# A minibinder for the helical face of thioredoxin domain-containing protein 8

The surface this binder covers is mostly helical: a long stretch of one target helix, rich in nonpolar side chains, and part of a second near the C-terminus. The target is thioredoxin domain-containing protein 8, isoform X2, from Feliformia, possibly just one domain of it. All structures here are generated by a model, and every effect on binding is predicted from them rather than measured.

Target sequence: MVQIIKDMDEFSRFLKAAGCKLVVVEFSAKWCGPCKRIYPLVHAMSLQYQNVMFANVDVDDSKELAQTYHIRSVPTFQMFKQTQKIFEFCGADAQKLEAKIQELM

Starting binder: QSSSSESKKLMKEYVELYIKIVDVMEDDDLDGDDKKKKIKELYDQAYEVLKRLSKKDIKIAFKYLIKEFAQ

Predicted starting complex, target first:
Amino acid sequence: MVQIIKDMDEFSRFLKAAGCKLVVVEFSAKWCGPCKRIYPLVHAMSLQYQNVMFANVDVDDSKELAQTYHIRSVPTFQMFKQTQKIFEFCGADAQKLEAKIQELM
Amino acid sequence: QSSSSESKKLMKEYVELYIKIVDVMEDDDLDGDDKKKKIKELYDQAYEVLKRLSKKDIKIAFKYLIKEFAQ
């Protein structure tokens, strides 16, 4: 349920395919310990909130995406509706992530 | 939905699968393709357990996951 996004074209298509659904995007890196520990929780949320679309972007594999969306630290979660960013926060805070999903979905 | 004993067993399996996923992610001895394959298998197993849990029990199992990984 978590889509790996590799480039801008794939990201744009993913946001459009979501329609009116909330989209949660995690920007991560392979060297990021907190990213590794929160990813299982994000995956579990993707199974619980099947009406929410989830994506992961590796900032080193997709530098253009990281630059375009102004990623300065990992993990960063950005939330979208109808292709527009409506919320963002940094840090591996699973409780905050779930609370915001419930609020914005 | 079955007794609390069956629900507890399923919730424990669900949590333990995610613990294994983290262990695999952190295992430097696995190469990237083997790691991806093993993680996918564990996620598929977690989904099968999830389908057998009630909505209430899923919320309880997730609270256990947060306790496990939020430290």

The binder has 71 residues in three helices. At the start, helix 1 sets Y18, V22 and M25 against target Y39 to A44, and its E26 forms a salt bridge with target R37. Helix 2 covers target Y39, H43 and L47. Helix 3 runs past target L41, with its F62 also reaching A44, M45 and E98. Each mutant is made from the incumbent, the best design so far, and compared with it.

## The face from target P40 to Q48

The first mutant combines binder Y47→R and I58→H, and it scores above the starting design. Y47 lies against target L47, whereas arginine finds no lasting partner in this model. Histidine only grazes target Q48, where isoleucine rested. Elsewhere, binder I21 picks up target P40 and binder F62 loses target L41. These contacts do not explain the gain, and neither change is isolated. Both carry forward.

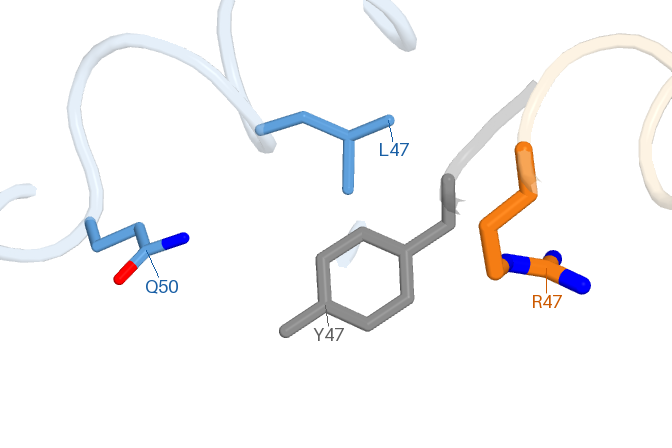
Binder Y47→R near target L47 and Q50, with the old side chain gray, the new one orange and target residues blue. In every panel, a dashed line is a polar contact in that particular model; the text goes by what most predictions agree on, which may be fewer bonds.

With Y18→F alone in binder helix 1, computed binding goes up. Tyrosine contacts target P40 and A44 and hydrogen-bonds to H43. Phenylalanine gives up that bond but nestles against P40, H43, A44 and L47. Binder Y43 now hydrogen-bonds to target H43 instead, and binder F62 regains target L41. A plain ring probably fits this largely nonpolar patch better, having no hydroxyl to accommodate. F18 joins the incumbent.

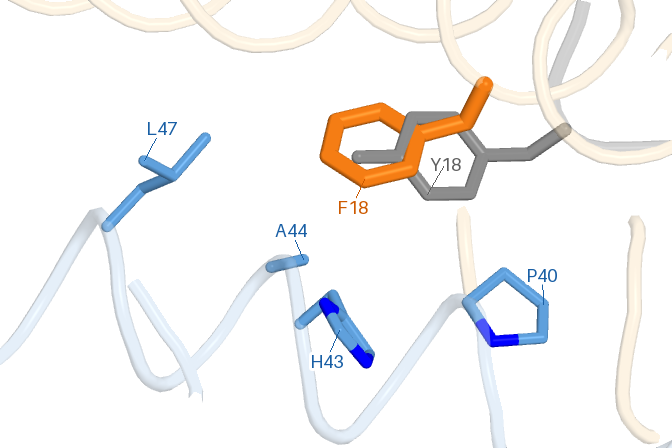
Binder Y18→F among target P40, H43, A44 and L47.

## Binder helix 3 and the surface around target L41

Pairing Y14→W in binder helix 1 with A70→Y in the tail gives a mutant that ranks far lower. In the incumbent, Y14 just brushes target A44 and L47, and A70 does the same at target L41. The mutant cannot be placed reliably on the target, so it has no contacts to read. Either larger ring could be crowding the interface, and the incumbent stays.

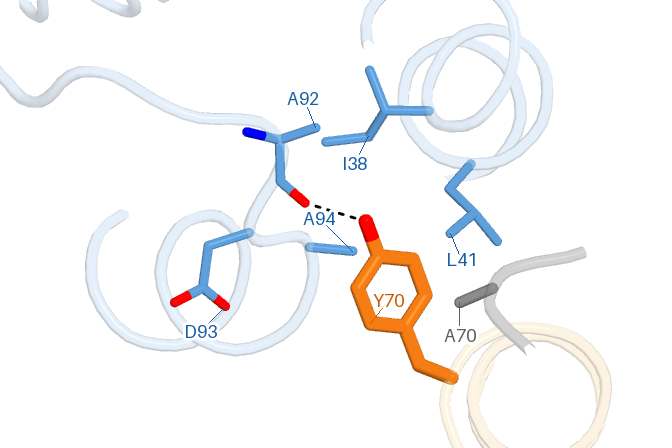
Binder A70→Y beside target I38, L41, A92, D93 and A94.

Binder H58→F with F62→I, both in helix 3, scores far below the incumbent and yields no dependable complex. H58 has only a faint contact with target Q48, but F62 spans target L41, A44, M45 and E98, bridging the two helices. Isoleucine is hydrophobic too, yet shorter and branched near the backbone, so it may fail to cover that space. H58→F could also contribute.

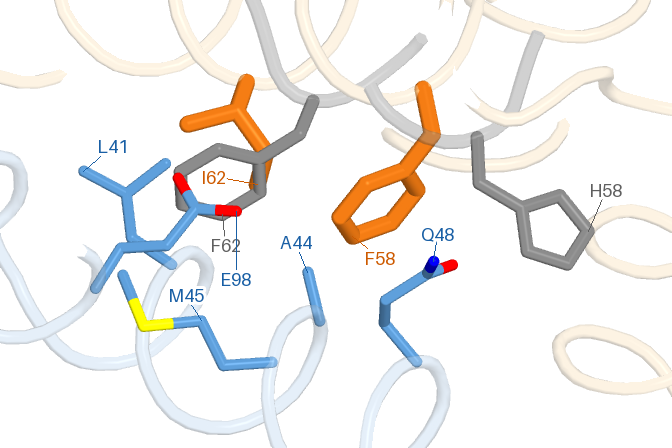
Binder F62→I and H58→F with target L41, A44, M45, Q48 and E98.

Computed binding drops sharply for binder F18→M together with F62→Y, and the binding mode is again uncertain. The two phenylalanines flank target A44. Methionine replaces one flat ring with a flexible chain, while tyrosine brings a hydroxyl toward target L41 and M45, where it may lack a partner. Either could be costly, and both are discarded.

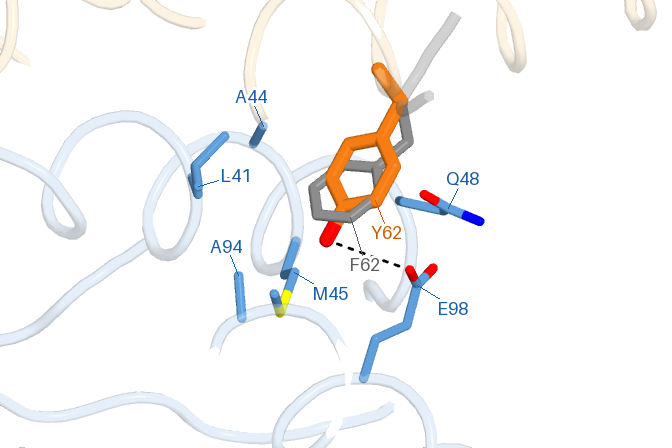
Binder F62→Y near target L41, A44, M45, Q48, A94 and E98.

A mutant with I66→V, F69→G and A70→P at the binder's C-terminal end ranks lower. Valine keeps isoleucine's contact with target L41, but glycine loses the hold F69 had on target P40 and L41. Proline moves position 70 onto target P40. Binder L65 settles against target L41, while binder F18 leaves target L47. The missing ring is a plausible cause, though glycine and proline may also fray the end of the helix.

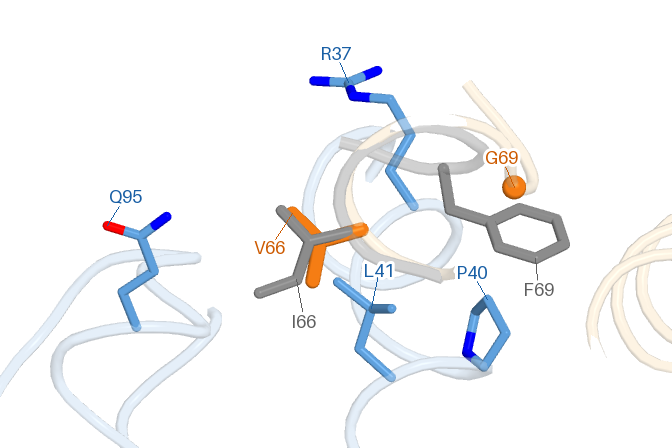
Binder I66→V and F69→G near target R37, P40, L41 and Q95.

The combination of binder R47→K, F62→V and F69→Q scores far below the incumbent, with no trustworthy placement. R47, which in the incumbent has come to lie against target L47, is replaced conservatively. The other changes remove both rings from target L41, leaving a small valine and a polar amide. That loss of nonpolar cover is the likelier explanation.

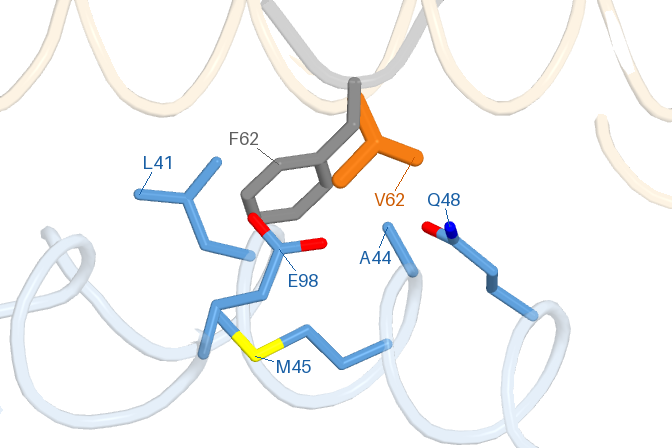
Binder F62→V facing target L41, A44, M45, Q48 and E98.

Binder F62→K plus F69→L also sends computed binding far down and leaves the complex unresolved. Lysine might in principle pair with target E98, but it puts a charge where phenylalanine covered target L41, A44 and M45. Leucine keeps position 69 nonpolar, with less surface to offer target P40 and L41. The incumbent retains both rings.

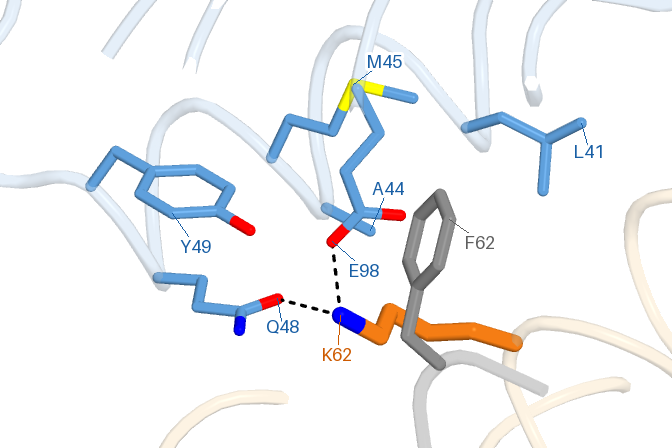
Binder F62→K near target L41, A44, M45, Q48, Y49 and E98.

## Binder helices 1 and 2, from target Y39 to L47

Changing binder Y43→T and L65→F produces a mutant that ranks far lower and has no reliable fit to the target. Y43, in helix 2, both leans on and hydrogen-bonds to target H43, which threonine may be too short to reach. L65, in helix 3, only skims target L41 and A44, and a ring there might crowd the neighboring binder residues. The two effects cannot be separated.

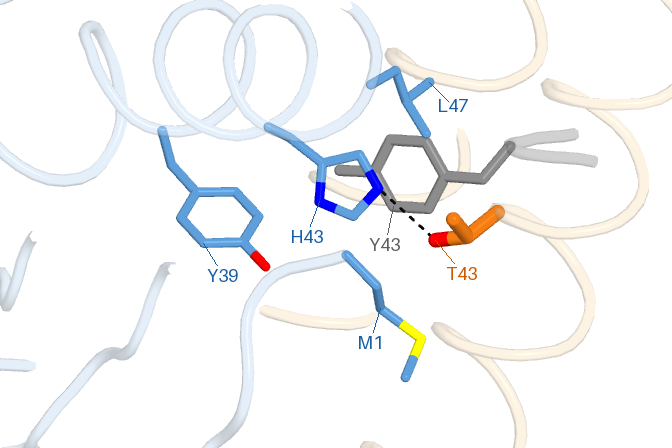
Binder Y43→T near target M1, Y39, H43 and L47.

For M25→K and E26→D in binder helix 1, computed binding goes up. Lysine lies against target Y39 as methionine did, presumably using its carbon chain while its charge stays in water. E26 no longer holds its starting salt bridge, and aspartate has no persistent target contact either. The added contact, binder L50 with target Q48, is some way off, so the reason for the gain is unclear. Both changes are kept.

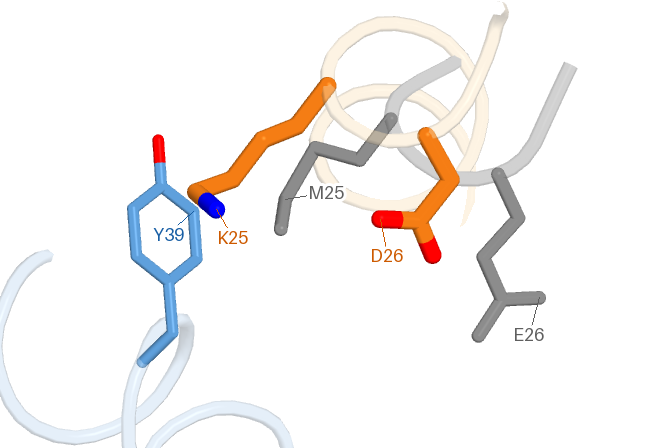
Binder M25→K and E26→D beside target Y39.

Binder Y43→E with V49→I, both in helix 2, scores level with the incumbent. Glutamate preserves both the hydrogen bond and the close contact with target H43, and binder R47 rests against target L47. Position 49 has no regular target contact with either residue. Position 43 therefore seems to need reach and a hydrogen-bonding tip more than a ring, which would also fit the threonine result. Neither change is adopted.

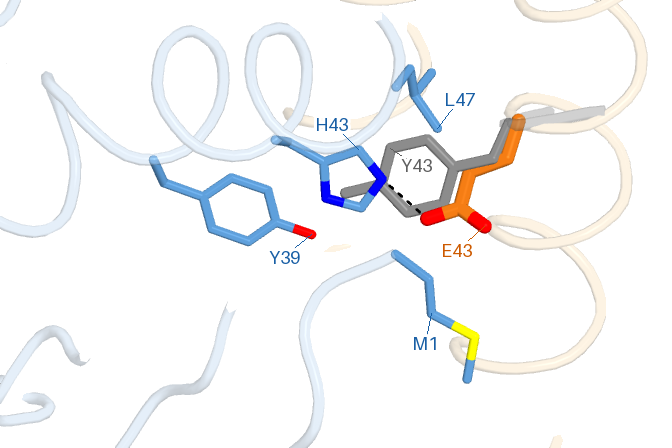
Binder Y43→E near target M1, Y39, H43 and L47.

The ranking is essentially unchanged by binder Y14→W, K25→R and A70→S. Tryptophan trades the hydrogen bond Y14 now makes with target Q48 for contact with A44 and L47, while binder F18 loses target L47. Arginine keeps target Y39 and adds contact with K36, including a backbone hydrogen bond. Serine, like alanine, hardly reaches target L41. The incumbent stays, but tryptophan's tolerance here casts suspicion on A70→Y in the earlier pairing.

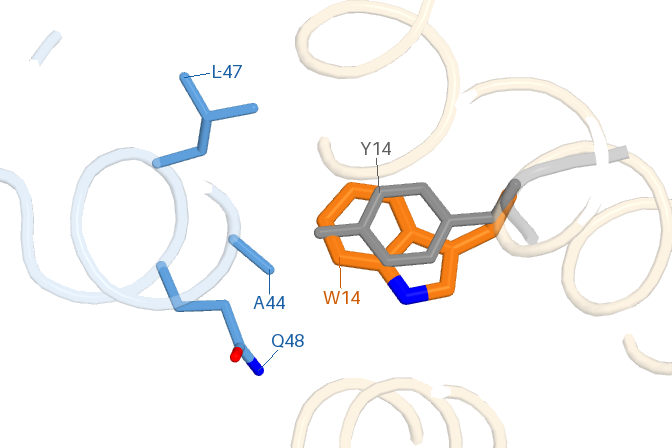
Binder Y14→W against target A44, L47 and Q48.

Reverting binder F18→Y, with nothing else changed, ranks far lower. Tyrosine retains target P40 and A44 but loses H43 and L47, and its original hydrogen bond does not return. Binder L50 also parts from target Q48, and binder F62 from target L41. The hydroxyl appears to disturb how the whole binder sits. Single changes in both directions now favor phenylalanine, which remains.

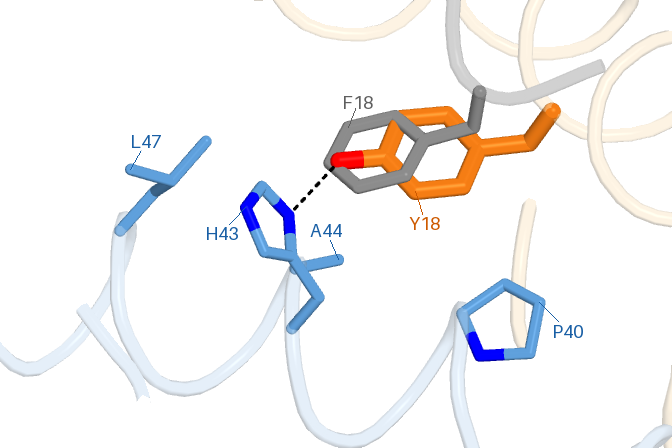
Binder F18→Y among target P40, H43, A44 and L47.

## Binder helix 2 and the C-terminal end

With binder A46→L, F69→N and A70→L, computed binding falls steeply and no credible complex emerges. A46 sits at the fringe of target L47, where leucine may not have room. Asparagine takes the ring away from target P40 and L41, and leucine adds bulk where A70 grazed target L41. Losing F69 fits the earlier results, but any of the three may contribute.

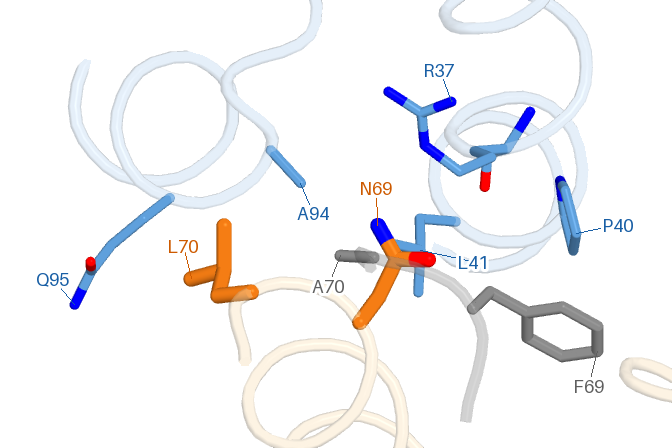
Binder F69→N and A70→L near target R37, P40, L41, A94 and Q95.

Binder L50→M with I66→A scores far below the incumbent. Methionine keeps target Q48 but loses leucine's contact with target L47. I66 lightly touches target L41 and Q95, whereas alanine lies against L41 only, as binder L65 now does too. These modest shifts do not fully explain so large a drop. Both changes may also weaken the binder's own helical bundle, and neither is kept.

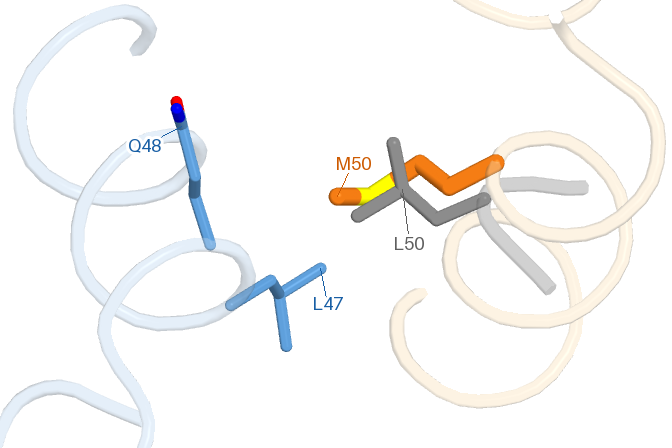
Binder L50→M beside target L47 and Q48.

The mutant carrying binder K38→R, K59→R and A70→M ranks higher. Position 38, in helix 2, stays clear of the target. In helix 3, R59 hydrogen-bonds to target Q102, where lysine had no stable partner. M70 extends from alanine's glancing contact with target L41 to lie among R37, I38, L41 and A92. Binder L65 and I66 also gain contact with target L41 and Q95, respectively. Flexible methionine may fit where tyrosine or branched leucine would not, although the credit cannot be divided. All three changes carry forward.

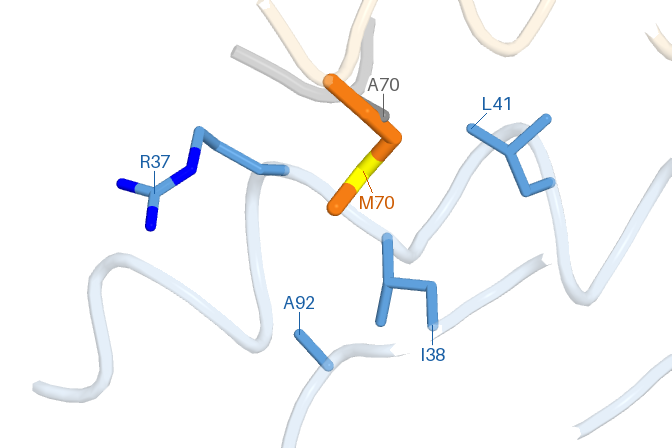
Binder A70→M among target R37, I38, L41 and A92.

## What this target wants from a binder

That mutant is the best design overall. It scores far above the start, with a confidently modelled interface, and carries Y18→F, M25→K, E26→D, K38→R, Y47→R, I58→H, K59→R and A70→M.

Final binder: QSSSSESKKLMKEYVELFIKIVDVKDDDDLDGDDKKKRIKELYDQAREVLKRLSKKDHRIAFKYLIKEFMQ

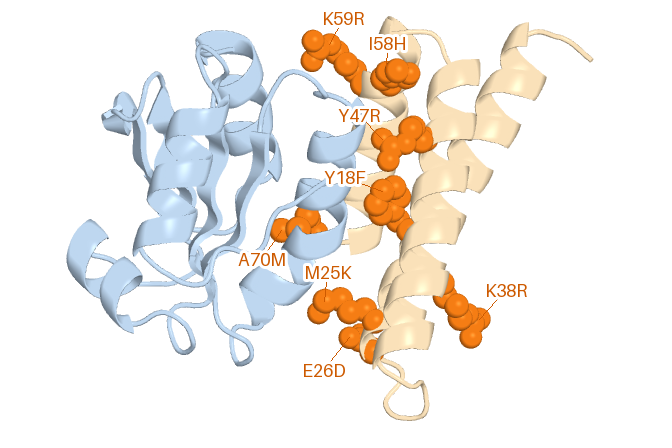
The final complex, with the target pale blue, the binder pale orange and side chains that differ from the start as orange spheres.

The predictions favor a nonpolar center built on phenylalanines. Binder F18 covers target P40, H43, A44 and L47, and has the clearest support. Binder F62 bridges the target helices at L41, M45 and E98, and binder F69 covers target P40. Every mutant replacing F62 or F69 ranks lower, though each also carries other changes. Around the rings, the favored design keeps binder L50 on target L47 and Q48, binder L65 and I66 on target L41, and a flexible M70 reaching toward target I38 and A92.

The edges accept polar side chains with reach: lysine or arginine at binder 25 against target Y39, tyrosine or glutamate at binder 43 for target H43, and arginine at binder 59 for target Q102. The predictions argue most directly against a hydroxyl on the ring at binder 18. More tentatively, they disfavor shrinking binder 43 or 66, placing tyrosine at 70, and trading the rings at 62 and 69 for smaller or more polar side chains.